The binding site on this putative bacterial pre-16S rRNA nuclease posed a problem of mixed chemistry. Its strands, loops and helices placed valine and tryptophan side chains among polar groups and charges of both signs. A binder had to cover the nonpolar surface without leaving the neighboring polar groups short of partners.

Target sequence: MTIAGTCLGFDAGEKRLGVAVGQTVTGTARALEVLPCRRGEPDWSRLASLIDEWRPAALVVGIPRHADGRPSHSTRLAEGFAGNLARRTGLSVHRIDEHLSSRAAESALRERGAGTEVLDAESARIILETWLSERLT

Starting design, a 90-residue minibinder: SPEKERKKEFAKRVLKENGYSDDESDKMARKLFEEGGFKSVDDAVEEFMRLLKMEGKIKTLKELEKVRKKFSSSGSEKSAFDIMEEVLSR

Here is the predicted structure of the unmutated complex.
Amino acid sequence: MTIAGTCLGFDAGEKRLGVAVGQTVTGTARALEVLPCRRGEPDWSRLASLIDEWRPAALVVGIPRHADGRPSHSTRLAEGFAGNLARRTGLSVHRIDEHLSSRAAESALRERGAGTEVLDAESARIILETWLSERLT
Amino acid sequence: SPEKERKKEFAKRVLKENGYSDDESDKMARKLFEEGGFKSVDDAVEEFMRLLKMEGKIKTLKELEKVRKKFSSSGSEKSAFDIMEEVLSR
Repeated sequence: MTIAGTCLGFDAGEKRLGVAVGQTVTGTARALEVLPCRRGEPDWSRLASLIDEWRPAALVVGIPRHADGRPSHSTRLAEGFAGNLARRTGLSVHRIDEHLSSRAAESALRERGAGTEVLDAESARIILETWLSERLT
Repeated sequence: SPEKERKKEFAKRVLKENGYSDDESDKMARKLFEEGGFKSVDDAVEEFMRLLKMEGKIKTLKELEKVRKKFSSSGSEKSAFDIMEEVLSR
């Protein structure tokens, strides 16, 4: 694999974008920030600032899917974000598939526990760390 | 190369001082300076600085940024890593 260095990971939602930062050197990631979204559109100015600050070698977007692989509303939203991200940044954008039944269970637990922006950034961390672990092993 | 080896050992020392085990520090330093596929030693140093930032090593990062800015202003040909090493070794 040719990607080396800092990466950003994303959990794209209709109301919020979870952002994580990670490193191919360690194979680890940290929750970084949650950006508000309006009708699936994040604050692109803030996102551009994060990209400038971290100078990522790659961007990673989680793509939620049903267990049988069929797309959902969340799938289409995440794919749209990934496409727009690639267009705006010119950087390598990588997609990692997520199992929607696992996301549904996670969301239910988050609703009970907090419903907070921290949980959205934590989801981005998990997405990014999963992608990193697949490259390091 | 002696320069790569010196920078690798320096990074290993800094990582150990910031809570990583001997084994972790060695692996990370090797990935930065031997195995990582970075285009240059200076690029590897920049990734090391971002790694420190990600891990919350703010004091160290601020010291490194001060050294780099100083060289930008002076037009010095020494690498930022060489100057950082000199300053932090005091």

All structures and outcomes described here were computed, and nothing was measured in the laboratory.

In the starting model, the binder's second helix lay against target V25 and T26 through M28, K31 and L32, while F38 in the following loop rested on target A4 and G5. The third helix supplied E47, R50, L51, K53, M54 and E55, which faced the target's strands and the helix bearing its E53 and W54. Each variant was made from the best design so far and compared with it.

## Variant 1: R50P

The change R50P was predicted to be severely damaging. Binder R50 had packed against target W54, and with proline in its place no reliable complex was obtained. Proline lacks the amide hydrogen needed for helical hydrogen bonding, so distortion of the third helix was a plausible cause. The starting design was retained.

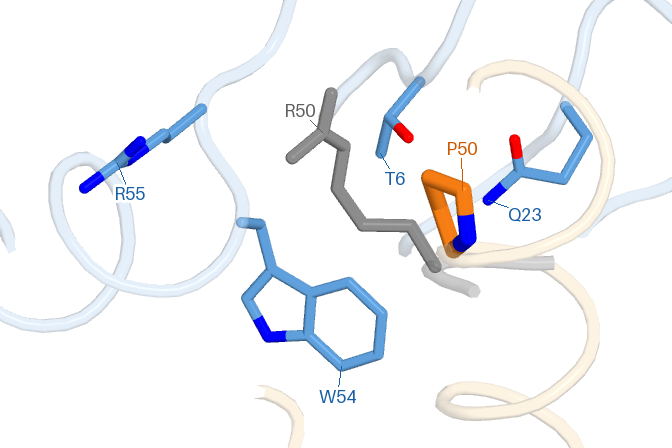
R50P is shown with target T6, Q23, W54 and R55, with the old side chain in gray, the new one in orange and the target's residues in blue. Dashes in these pictures mark polar contacts in a single prediction; the text follows the consensus of the predictions, so the two can differ.

## Variant 2: G36V, L51F and M54W

Together, G36V, L51F and M54W ranked far worse and were discarded. In the starting binder, loop residue G36 had only grazed target A4, L51 had lain against target Q23 and T26, and M54 had nestled among target V21, G22, Q23, R30 and W54. The variant could not be placed with confidence. Every change added bulk, which suggested crowding, but none could be blamed individually.

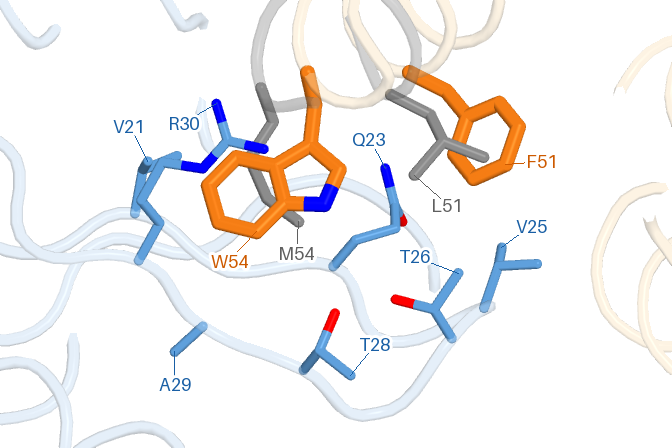
M54W and L51F are shown with target V21, Q23, V25, T26 and R30.

## Variant 3: M28G, R50Y and L51R

The combination of M28G, R50Y and L51R was strongly disfavored by the calculation. It removed the binder side chain that covered target V25 and T26, set an aromatic ring beside target W54, and put a charge where leucine had met target Q23 and T26. Lost nonpolar packing may have contributed, although no dependable pose emerged and the effects could not be separated. The starting design remained the best so far.

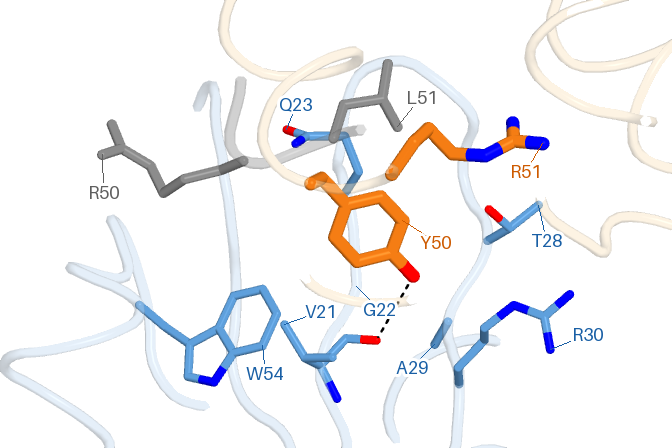
R50Y and L51R are shown with target V21, Q23, R30 and W54.

## Variant 4: E47N

E47N was predicted to improve binding. In the binder's third helix, glutamate had packed on target G5 and hydrogen-bonded to T6, to the T6 backbone and to Q23. Asparagine kept only the backbone bond, so the contacts did not explain the gain. One possibility was that a shorter, neutral amide cost less to strip of water than a carboxylate at this uncharged patch. N47 was carried forward.

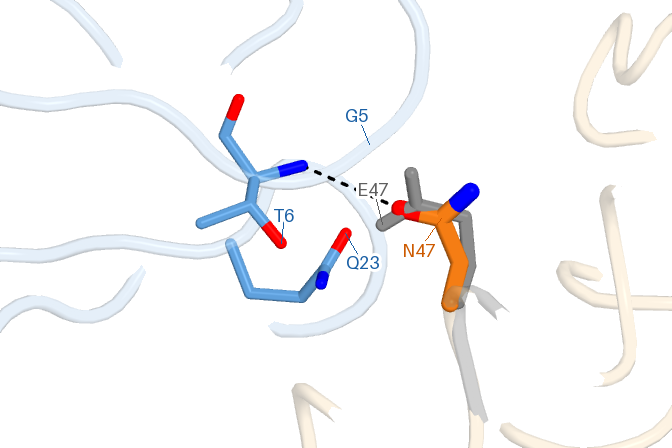
E47N is shown with target G5, T6 and Q23.

## Variant 5: M54A

With M54A, the design underperformed in silico by a wide margin. Alanine still touched target Q23 and W54, but lost methionine's packing on V21, G22 and R30. A new backbone hydrogen bond to target R30, and a contact between binder L51 and target V25, did not compensate. A methyl group was probably too small to fill the space, and methionine was kept.

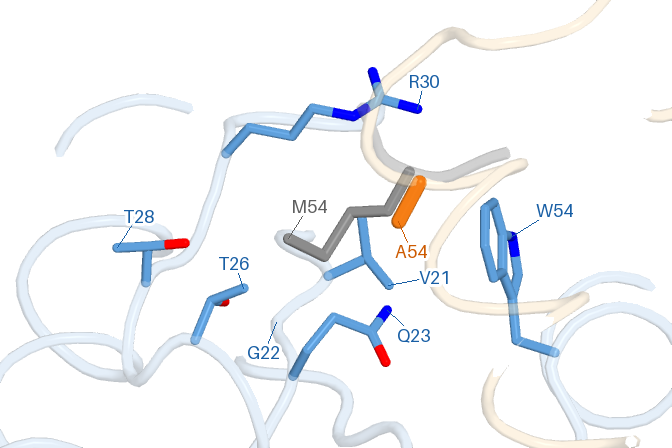
M54A is shown with target V21, G22, Q23, R30 and W54.

## Variant 6: L32K, G36L and R50K

L32K, G36L and R50K were jointly predicted to impair binding greatly, and no credible pose was found. Binder L32 had covered target V25, and G36 had lain at the margin of target A4. In the best design so far, R50 packed on target W54 and R55 and bonded to the W54 backbone, bringing its charge close to that of R55. Lysine preserved this possible repulsion, while the other changes put a charge beside valine and bulk in a loop. Any of them could have been responsible, and none was adopted.

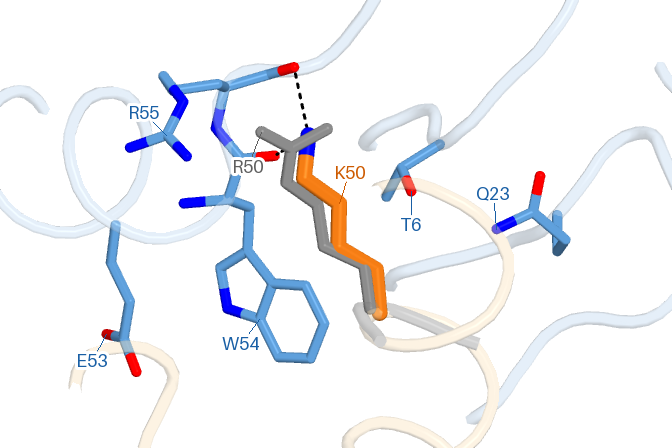
R50K is shown with target T6, Q23, W54 and R55.

## Variant 7: R50Q

R50Q was predicted to be tolerated, ranking about level with the best design so far. Glutamine kept the hydrogen bond to the backbone of target W54 and added one to target T6, while binder N47 gained a bond to target Q23. The like-charge pairing with target R55 disappeared, but so did the packing on W54 and R55. These gains and losses may have canceled, and the change was not carried forward.

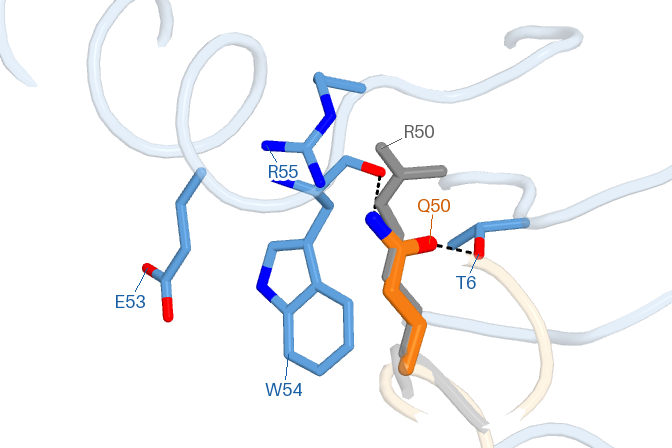
R50Q is shown with target T6, E53, W54 and R55.

## Variant 8: M54I

M54I ranked worse. Isoleucine preserved the packing on target V21, G22, R30 and W54 but lost Q23. As with alanine, a backbone bond to target R30 appeared, and binder L51 reached target V25. The penalty was milder than for alanine, consistent with a need for nonpolar volume, but the branched side chain apparently fitted less well than flexible methionine, which stayed.

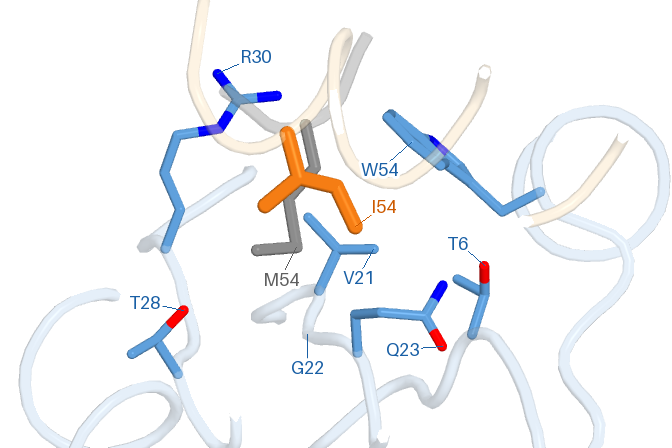
M54I is shown with target V21, G22, Q23, R30 and W54.

## Variant 9: M54H

The calculation heavily disfavored M54H, and the change was dropped. No trustworthy arrangement replaced the one in which methionine had lain between the target's V21 to Q23 strand, R30 and W54. Histidine's rigid, polar ring was presumably a poor substitute for a chain that could bend to follow this surface and needed no hydrogen-bonding partner.

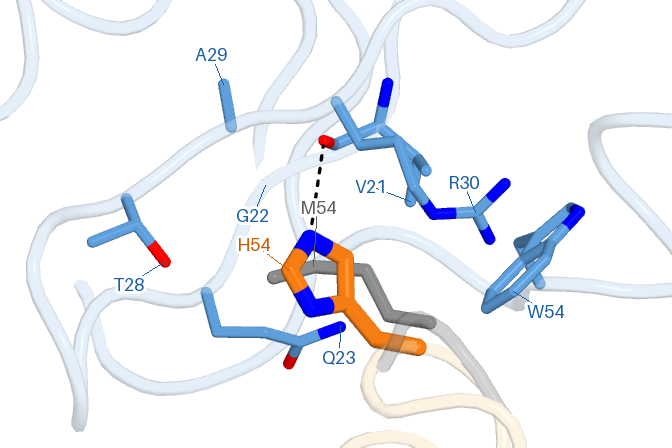
M54H is shown with target V21, G22, Q23, R30 and W54.

## Variant 10: K53A

K53A was predicted to impair binding. Binder K53 had formed a salt bridge with target E53 and packed on target W54, and alanine kept only the packing. New contacts appeared from binder N47 to target T6, binder R50 to the target E53 backbone, and binder L61 to target W54. Their failure to offset the loss suggested that the charge pair was useful, and lysine was retained.

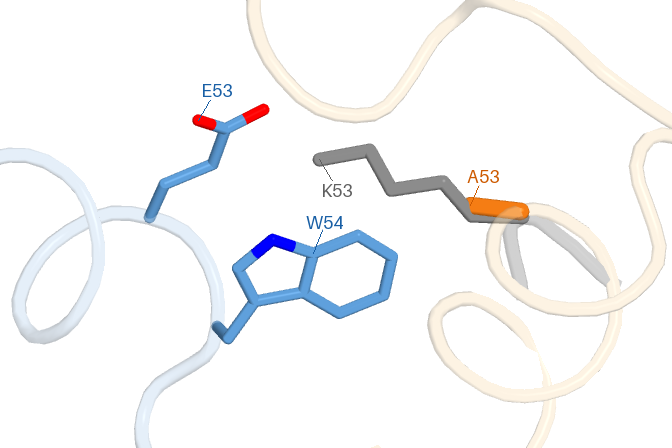
K53A is shown with target E53 and W54.

## Variant 11: E55K

The charge reversal E55K ranked far below the best design so far. Binder E55 had formed a salt bridge with target R30, whereas the lysine variant had no well-defined binding pose. Exchanging an attraction for a repulsion at the arginine was the likely explanation, and the change was rejected.

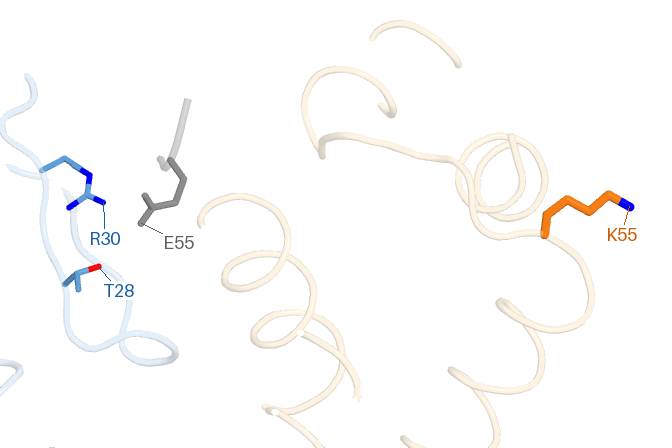
E55K is shown with target T28 and R30, with the variant laid onto the earlier design's pose.

## Variant 12: E55P

E55P was predicted to be highly damaging and was set aside. Proline could not reproduce the salt bridge to target R30, and it may also have disturbed the helical backbone immediately after binder M54. Without a convincing model of the complex, these effects could not be distinguished.

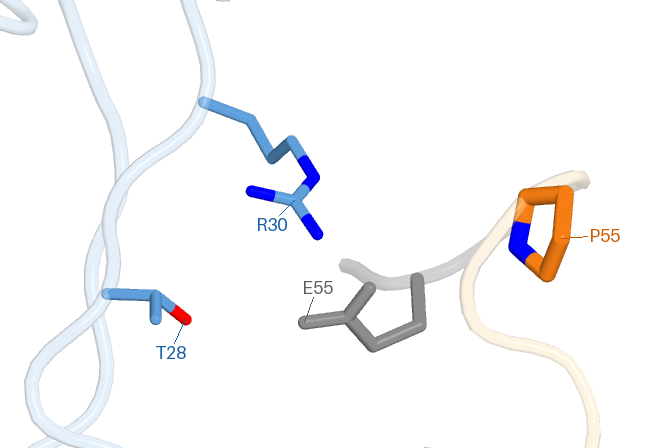
E55P is shown with target T28 and R30, with the variant laid onto the earlier design's pose.

## Variant 13: L51E

L51E greatly underperformed in silico. Leucine had packed against target Q23 and T26, and the glutamate variant could not be positioned reliably. Although those target residues were polar, neither offered a positive charge, so burying a carboxylate against them was probably costly. The binder kept L51.

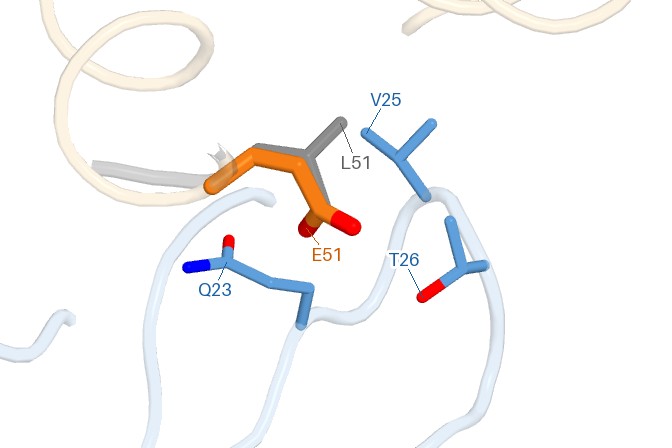
L51E is shown with target Q23, V25 and T26.

## Variant 14: E55Q

E55Q ranked worse, though less drastically than lysine or proline at this position. Glutamine lost the salt bridge to target R30 and merely brushed target T28, while binder M54 gained a backbone bond to R30. Because glutamine closely resembles glutamate in size and shape, the comparison pointed to the negative charge as the useful feature. E55 was retained.

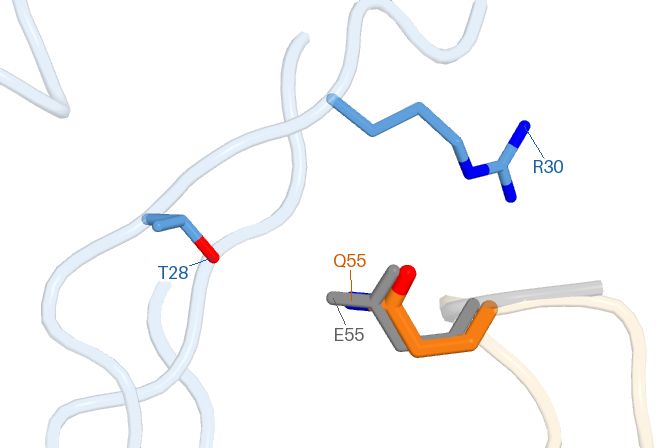
E55Q is shown with target T28 and R30.

## Variant 15: R50L

R50L was predicted to be advantageous. Leucine packed on target W54, giving up arginine's bond to the W54 backbone and its contact with the like-charged target R55. Binder N47 also gained a hydrogen bond to target T6. Glutamine had removed the charge without benefit, so the gain plausibly came from combining neutrality with nonpolar packing on the tryptophan, in a residue well suited to a helix. L50 joined N47 in the best design so far.

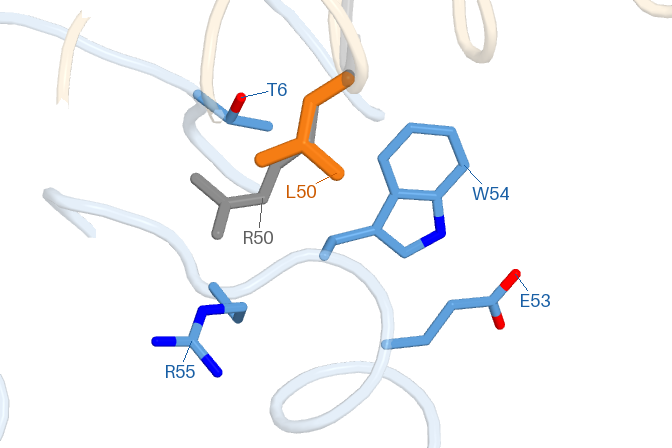
R50L is shown with target T6, E53, W54 and R55.

## Variant 16: K4R, M28I and F48L

K4R, M28I and F48L together were favored by the calculation and were adopted. Binder I28 packed on target V25 and T26, as methionine had, while binder positions 4 and 48 made no persistent target contact before or after. Elsewhere, binder N47 gained a bond to target Q23, and I83 and V87 of the binder's fifth helix came to rest on target R55 and E53, respectively. The helices may have settled differently, but the gain could not be assigned to any single change.

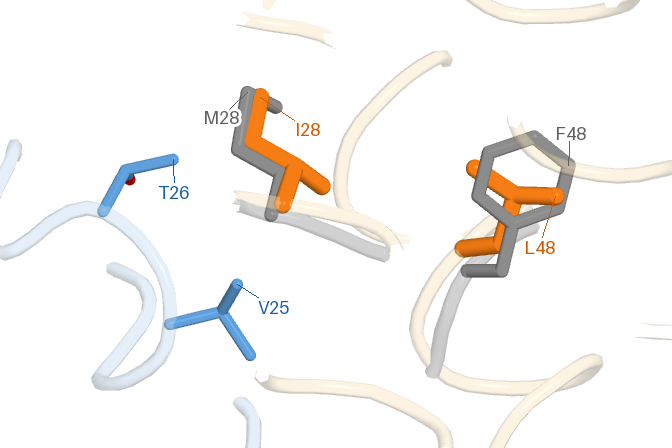
M28I and F48L are shown with target V25 and T26.

## The final design and the requirements of the site

Variant 16 was the best design overall. Carrying K4R, M28I, E47N, F48L and R50L, it ranked far better than the start, and its interface was predicted with confidence.

Final design: SPERERKKEFAKRVLKENGYSDDESDKIARKLFEEGGFKSVDDAVENLMLLLKMEGKIKTLKELEKVRKKFSSSGSEKSAFDIMEEVLSR

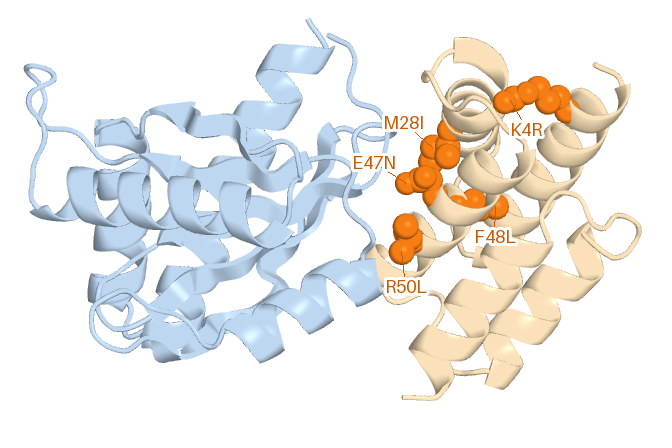
The whole final complex is shown with the target in pale blue, the binder in pale orange and the side chains that differ from the start as orange spheres.

The predictions favored an interface carried by the binder's third helix, with a nonpolar center. Methionine was the preferred residue at binder position 54, among target V21, G22, Q23, R30 and W54. Leucine suited both position 51, against target Q23 and T26, and position 50, against target W54. Around this center, the calculations preferred a small neutral amide at position 47, facing target T6 and Q23, a positive charge at 53 for target E53, and a negative charge at 55 for target R30.

The final model also covered the target's A4, G5, V25 and T26 with binder I28, K31, L32 and F38, and paired binder E46 with target R55 and binder R90 with target D52. None of these positions was tested alone, so their requirements remained less certain.

The predictions argued against proline at binder positions 50 and 55, a carboxylate at 51, a small, branched or polar ring side chain at 54, and the loss of either charge pair at 53 and 55.